Q: The target is the FeMo cofactor biosynthesis protein NifB.

Target sequence: MDVRRKVCKGEERKYYRFRFARFYGGVATADCTGCNLKCFFCWSWRPRDLLIGRFYSPMDVFEKLVGIAEKNGVNKVRISGNEPTLCEKHLLRVLELFQETDLLFILETNGTLLDERYVRKLSRFDNLHVRVSLKGTNEEEFRALTGTSGFQKQLDALKNLLDHGVSFHPAVMVSFSSKQNFERLLEELKEMDPHLVKSLEVEEVVPYPHVREKIREHLRKLRS

Starting minibinder: MKEFETKEELVDYLREQIRNSSPEDREVYADMLSAAESYDSDEVVAAVITDDPDLFLLVSRLYR

Computed backbone of the complex, before any changes:
Amino acid sequence: MDVRRKVCKGEERKYYRFRFARFYGGVATADCTGCNLKCFFCWSWRPRDLLIGRFYSPMDVFEKLVGIAEKNGVNKVRISGNEPTLCEKHLLRVLELFQETDLLFILETNGTLLDERYVRKLSRFDNLHVRVSLKGTNEEEFRALTGTSGFQKQLDALKNLLDHGVSFHPAVMVSFSSKQNFERLLEELKEMDPHLVKSLEVEEVVPYPHVREKIREHLRKLRS
Amino acid sequence: MKEFETKEELVDYLREQIRNSSPEDREVYADMLSAAESYDSDEVVAAVITDDPDLFLLVSRLYR
């Protein structure tokens, strides 16, 4: 089933939370509902799996984020939560509204939907910055962590963003990767653009003890 | 969900939780504290401790 049909409605999109967050020195945050991945370490798994939330128009989202930013005296907004790129029409309309402001718009995405055509549309927005969260360091890890294929789509997204001059940086989940696999990813990123390594965020998880055992069991089964 | 934008905020919180928690909970926070202290202060970009006890501490840091 395409989750897009359940969370995208015309220009409206489902969101489960609007809040102020301390990330980036303070950011007004819209947490959207729905994702095309099933990452087992997702902190928003409940809204993802249960499709929790309400539909908002692009103008509704704009007004809520501006209000939070003004109340807290910050100049950054973001869409985060599940996967913002899932509802392309909605996202582009929101970005058009923010283009008229001095606010920095941060798009947090897994990048798997950011093909060349989509990125070309994003390249028109001067106040956009994209954070691409790589789910592991290679295709095998991506499948184990997310339940589907798509690592090359994430690398393609980085290349597309680079080629079209979109401001971006990668992040990578490394808790489930060997040192050798991580080093191979660094080589790939350096070959694409050395600045990607300099701007790279590394994401790590420290699970509770009982969760750690469940994770080890999960990964062991996938490798056997 | 509890969020932190620096290592120092995370470490301060974890130390407070260790002081104020049951022995069982204290061990969990000690594991998180050990991981947090392994990073340099200028490395840490953000950290999250989830509300769901089946989940985790997630740390995002600059590579270097």
């Amino acid at each position: 089933m395409d989750v897009r049909r359940k969370v995208c409605k015309g220009e409206e999109r489902k969101y489960y939370r609007f809040r102020f967050a301390r990330f980036y020195g303070g950011v007004a945050t819209a947490d959207c509902t729905g994702c095309n991945l099933k990452c087992f370490f997702c902190w928003s798994w409940r809204p993802r799996d249960l499709l929790i939330g309400r539909f908002y128009s692009p103008m509704d989202v704009f007004e809520k984020l501006v209000g939070i930013a003004e109340k807290n005296g910050v100049n950054k907004v973001r869409i985060s939560g599940n996967e913002p790129t899932l509802c392309e029409k909605h996202l582009l309309r929101v970005l058009e509204l923010f283009q008229e402001t001095d606010l920095l718009f941060i798009l947090e995405t897994n990048g798997t939907l950011l093909d060349e055509r989509y990125v070309r549309k994003l390249s028109r927005f001067d106040n956009l910055h994209v954070r691409v969260s790589l789910k592991g360091t290679n295709e095998e890890e991506f499948r184990a962590l997310t339940g589907t294929s798509g690592f090359q789509k994430q690398l393609d997204a980085l290349k597309n963003l680079l080629d079209h001059g979109v401001s971006f940086h990668p992040a990578v989940m490394v808790s489930f990767s060997s040192k050798q696999n991580f080093e191979r990813l660094l080589e790939e990123l350096k070959e694409m653009d050395p600045h990607l390594v300099k701007s790279l965020e590394v994401e790590e998880v420290v699970p509770y003890p009982h969760v750690r055992e469940k994770i080890r069991e999960h990964l062991r089964k996938l490798r056997s | 969900m509890k969020e932190f934008e620096t290592k120092e905020e995370l470490v301060d919180y974890l130390r407070e939780q260790i002081r104020n928690s049951s022995p069982e909970d204290r061990e969990v926070y000690a594991d998180m504290l050990s991981a947090a202290e392994s990073y340099d202060s200028d490395e840490v970009v953000a950290a999250v401790i989830t509300d769901d006890p089946d989940l985790f501490l997630l740390v995002s840091r600059l590579y270097r």

A: Every structure and effect described here comes from a computational prediction of the interface, not from measurement.

Q: Round 1 makes the binder edits D31->K and R61->Q. What happens?

A: D31 grazes target V206 and R212, while R61 pairs its backbone with target V202 and forms a salt bridge to E204. Predicted affinity is lower, with no reliable binding pose. Losing the bridge may matter, but neither edit is isolated.

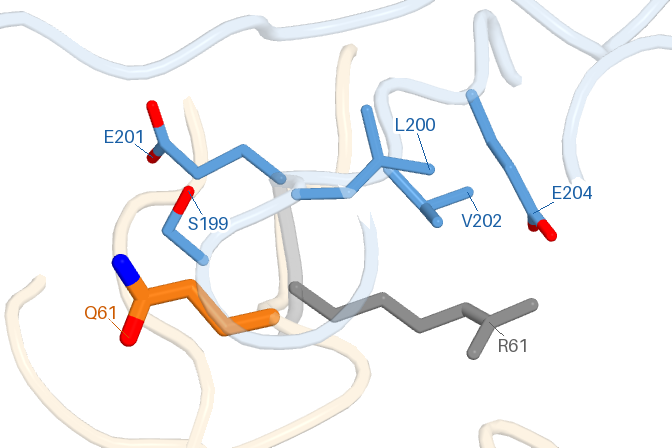
R61->Q near target V202 and E204, with the old side chain gray, the new one orange and target residues blue. These views use one predicted model apiece and draw its polar contacts as dashes; the text follows the consensus of the predictions, so the two can differ.

Q: What about V59->A?

A: V59, in the binder's third strand, makes a backbone hydrogen bond with target E204. The edit is computed to be unfavorable and leaves the pose uncertain. Alanine can make the same bond, so its weaker preference for strands may be responsible.

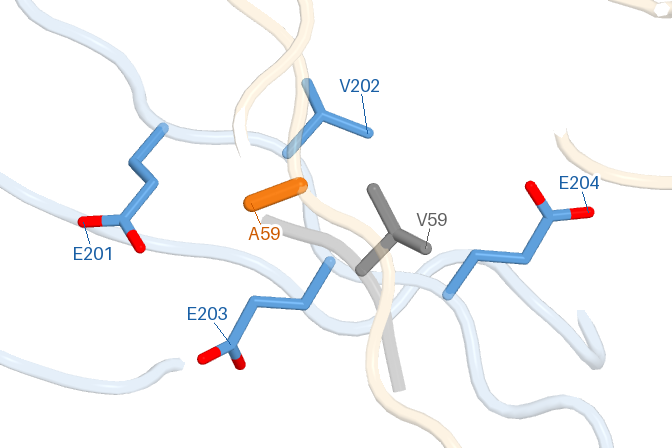
V59->A beside target E203 and E204.

Q: And E5->K with Y63->F?

A: Both sit in binder loops. E5 forms a salt bridge with target R22 and bonds to the G25 backbone; Y63 nestles among target F182, L186, V197, L200 and V202. Predicted affinity drops, and no dependable pose emerges. Lysine could repel R22, though the missing tyrosine hydroxyl might also count.

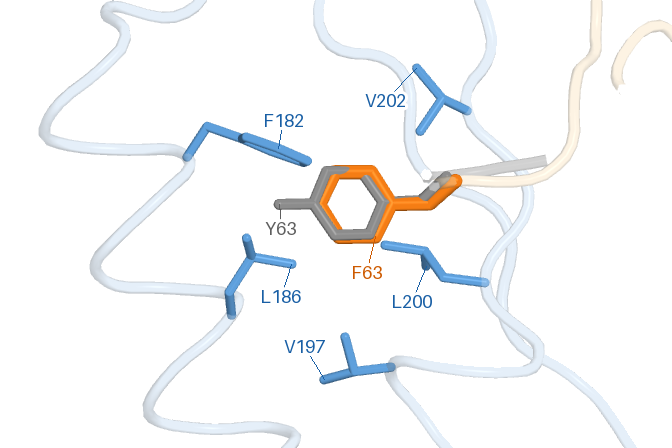
Y63->F among target F182, L186 and V197.

Q: How do I49->W and S60->E fare?

A: I49, in the second strand, has no consistent partner, and S60, in the third, hydrogen-bonds to target E201. The pair is computed to be unfavorable, without a clear pose. Glutamate beside E201 suggests repulsion, and tryptophan might crowd the binder's fold.

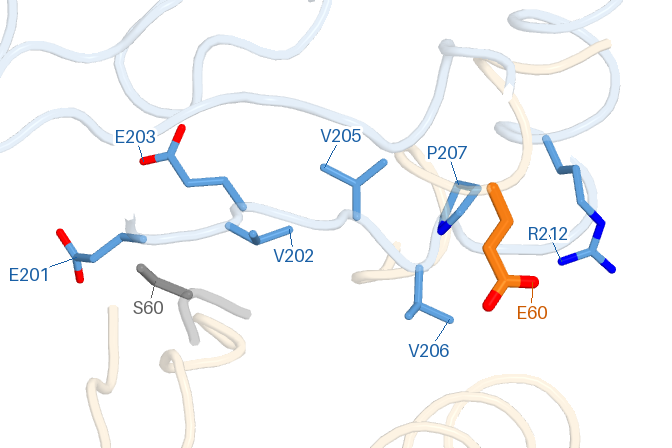
S60->E, overlaid on the earlier pose, near target E201 and E203.

Q: What comes of E5->Q with L62->Y?

A: E5 has its links to target R22 and G25, and third-strand L62 brushes target L200. Predicted affinity is essentially unchanged, so the parent sequence stays. Q5 rests against R22, Y62 still only brushes L200, and binder V45 gains contact with target E201. The new packing may offset the lost salt bridge.

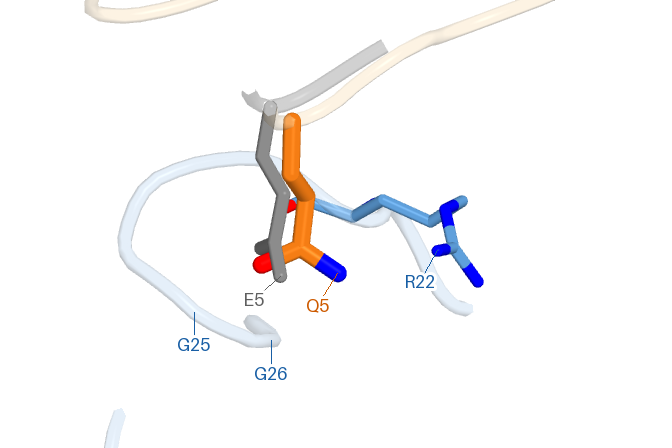
E5->Q beside target R22 and G25.

Q: And E5->K alone?

A: Reversing the charge that faces target R22 lowers predicted affinity and leaves the binder's placement doubtful. Since neutral glutamine is tolerated in round 5, repulsion is a likelier cause than the loss of the bridge alone.

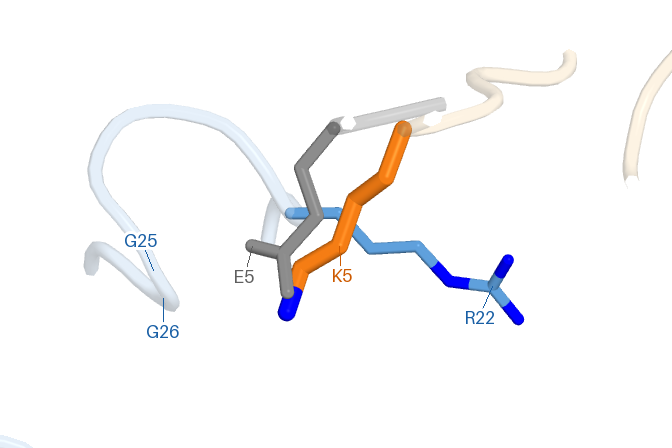
E5->K beside target R22 and G25.

Q: What does R61->K do?

A: R61 contacts target V202 and E204. Predicted affinity holds level, and the edit is not kept. Lysine preserves the backbone bond, packing and salt bridge, so either positive side chain seems to serve.

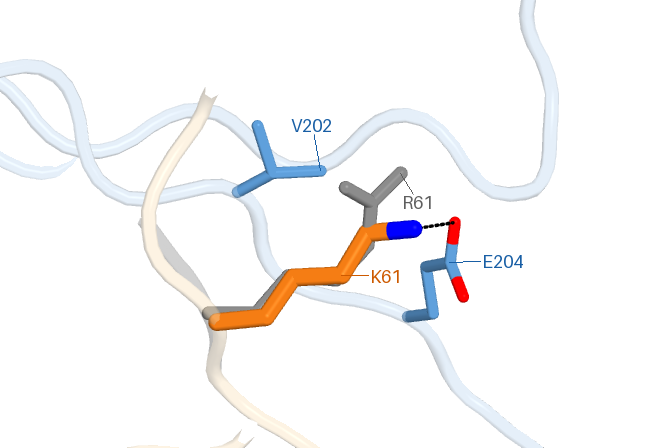
R61->K with target V202 and E204.

Q: What about V28->Y with R61->M?

A: V28, on the binder's second helix, leans on target Y208, and R61 bridges to target E204. Together the edits are computed to be unfavorable, with no trustworthy pose. Methionine cannot form the bridge, though tyrosine's bulk could also interfere.

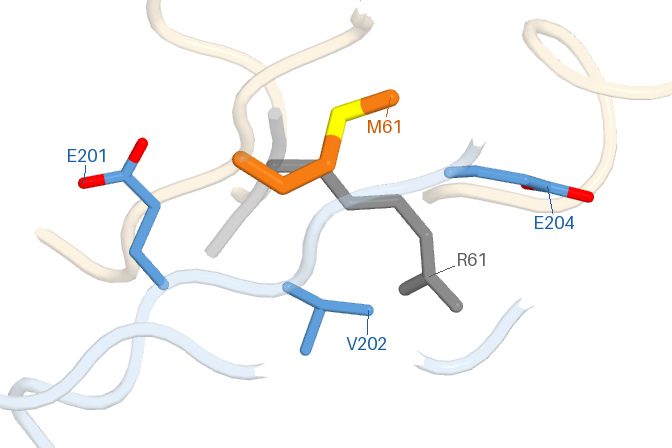
R61->M near target V202 and E204.

Q: Round 9 is D54->L. How does it compare?

A: D54, in the third strand, hydrogen-bonds to target H210. Predicted affinity is about the same, and the parent sequence stands. Leucine gives up that bond and skims target V211, while binder V48 loses contact with target W43. The bond appears dispensable.

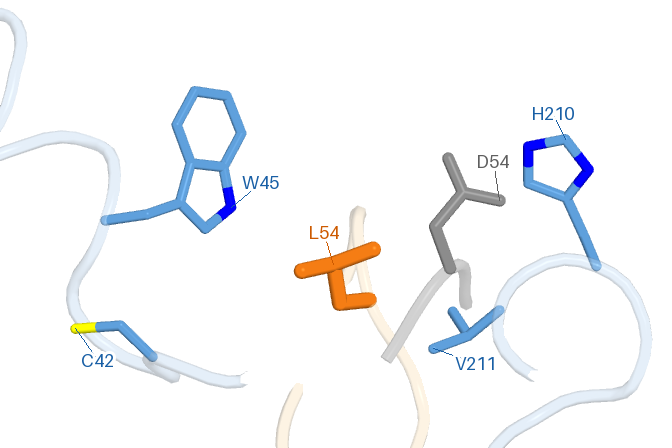
D54->L near target H210 and V211.

Q: And D54->S?

A: This replaces the same partner of target H210. Predicted affinity is higher, and S54 enters the parent sequence. Serine, like leucine, only skims target V211, so the contacts do not explain the gain.

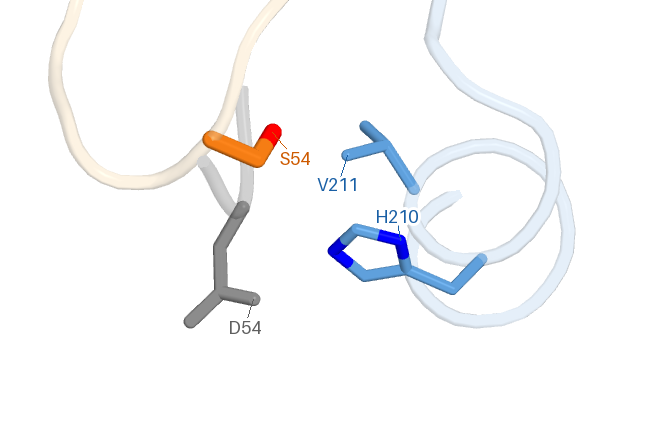
D54->S near target H210 and V211.

Q: What follows from E3->Q with L58->V?

A: E3, in the first strand, forms a salt bridge with target R19 and lies against F23. Third-strand L58 lightly contacts target M173 and E203 through V205. The combination is computed to be unfavorable, and its pose is unresolved. The lost bridge is one possible cause.

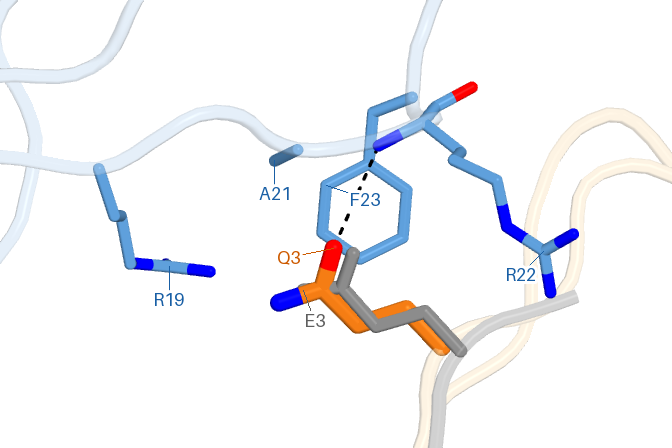
E3->Q near target R19 and F23.

Q: And E3->Q with L62->K?

A: E3 again starts out paired with target R19, and L62 at the fringe of target L200. Predicted affinity falls, without a reliable pose. The shared edit casts suspicion on E3->Q, although it is not tested alone.

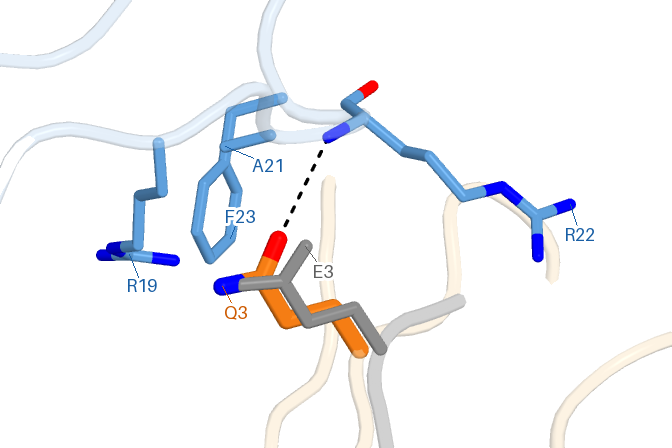
E3->Q with target R19, R22 and F23.

Q: How about Y39->L with F56->Y?

A: Binder loop residue Y39 hydrogen-bonds to target E204, and third-strand F56 sits against target V205 and P207. Predicted affinity is far lower, and the binder cannot be placed with confidence. Leucine forfeits the hydrogen bond, while tyrosine may push a hydroxyl into a nonpolar patch; either could hurt.

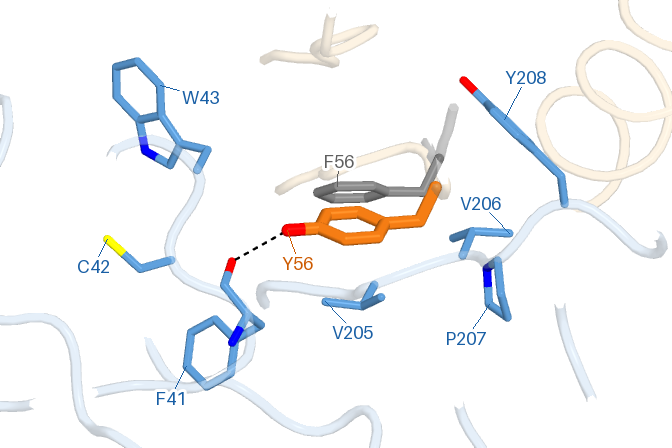
F56->Y near target W43, V205 and P207.

Q: What do P53->L and L62->K do together?

A: P53, in the third strand, lacks a steady contact, and L62 just reaches target L200. The pair is computed to be favorable, and both edits carry forward. L53 meets target H210, and K62 grazes target K198, L200 and E201.

The pose also shifts. Binder E5 bridges to target R17, and binder V28 and A35 meet target H210 and Y208, respectively. Binder M1 leaves target W43, and E3 leaves target R19 and F23. The gain may reflect this rearrangement and cannot be assigned to one edit.

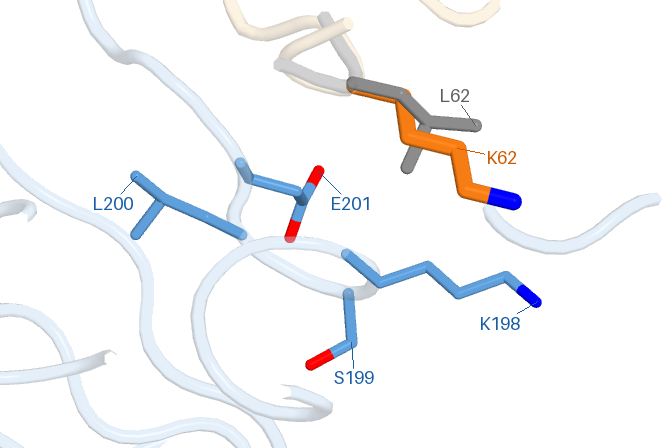
L62->K near target K198, L200 and E201.

Q: What about T6->E?

A: T6 is a binder loop residue with no regular partner. Predicted affinity rises, and the parent sequence takes on E6. It lies against target A21 and F23 and hydrogen-bonds to the R22 backbone, suggesting that the longer side chain helps anchor this loop.

Binder E3 and E5 gain hydrogen bonds to target W45 and Y16, respectively, although E5 also nears the like-charged target D31. Binder V45 loses target F23, and S60 loses a bond to target R131.

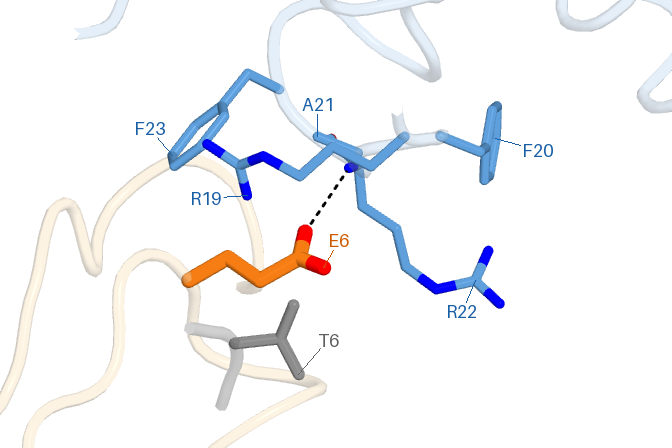
T6->E beside target A21, R22 and F23.

Q: And V44->F with R61->E?

A: Binder loop residue V44 brushes target F23, and R61 now makes only its backbone bond to target V202. These edits are computed to be strongly unfavorable, with no dependable pose. Glutamate may be repelled by the target's acidic strand, and phenylalanine may be too bulky.

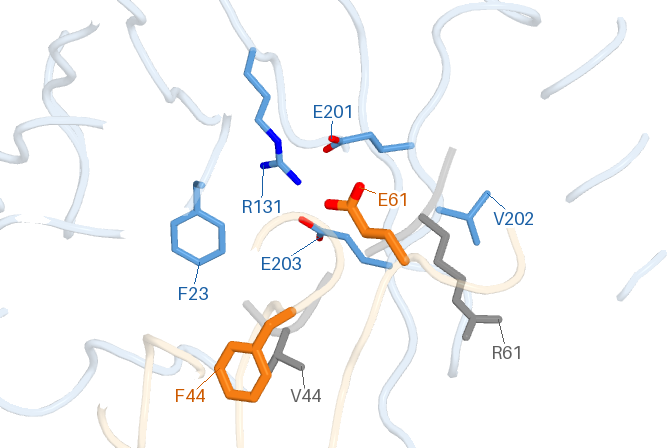
R61->E and V44->F, overlaid on the earlier pose, near target F23, E201 and E203.

Q: How does Y63->V fare?

A: Y63 fills the hydrophobic pocket of target F182, L186, V197, L200 and V202. With valine, predicted affinity is lower. Only the packing and backbone bond with L200 remain, so valine is probably too short to reach the rest.

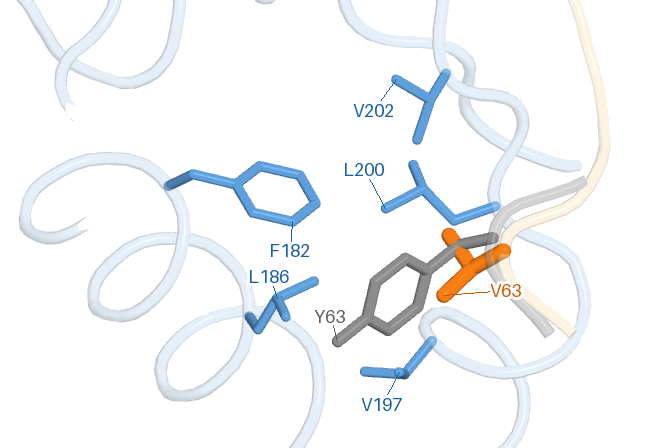
Y63->V among target F182, L186 and L200.

Q: What about A35->W with L58->V?

A: A35, on the second helix, touches target Y208, and L58 now rests on target W43. Predicted affinity is higher, and both edits are kept. W35 spreads over target V206 through P209, while V58 retains W43. Binder V28 moves from target H210 to R216, and binder D31 hydrogen-bonds to target Y208. Binder Y39 loses its bond to Y208, and S54 its contact with target P209.

Tryptophan's broad ring plausibly helps, and valine suits a strand, but their contributions are not separated.

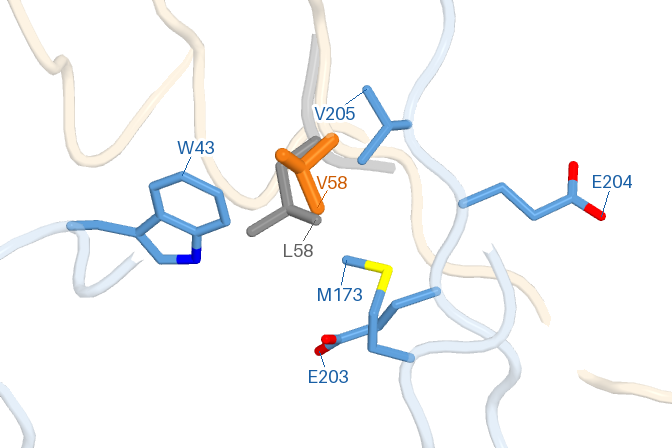
L58->V near target W43, M173 and V205.

Q: Which design is best overall?

A: The one carrying T6->E, A35->W, P53->L, D54->S, L58->V and L62->K, whose predicted affinity is far higher than the starting design's.

Final sequence: MKEFEEKEELVDYLREQIRNSSPEDREVYADMLSWAESYDSDEVVAAVITDDLSLFLVVSRKYR

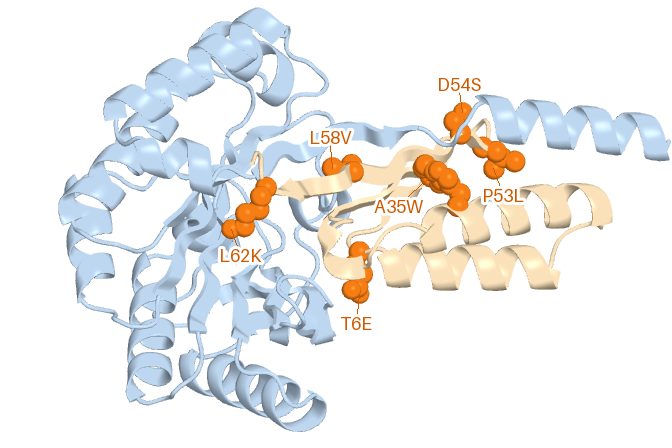
The final complex, with the target pale blue, the binder pale orange and changed side chains as orange spheres.

Q: What does this target want from a binder?

A: The predictions favor a strand whose backbone pairs with the target's, with binder L55, L57, V59, R61 and the adjoining Y63 running along target Y208 to L200. They favor a large aromatic at binder position 63, valine over alanine at 59, and serine over aspartate or leucine at 54. The best design also has nonpolar packing from F56 and V58, and W35 across target V206 through P209.

Acidic binder residues at 5, 6, 8 and 9 complement target R17, R19 and R22 in the modelled complex. The predictions argue against lysine at 5 and against shrinking 63 to valine. Less certainly, because the edits come in pairs, they discourage glutamate at 60 or 61, removing the charge at 3 or 61, and combining leucine at 39 with tyrosine at 56.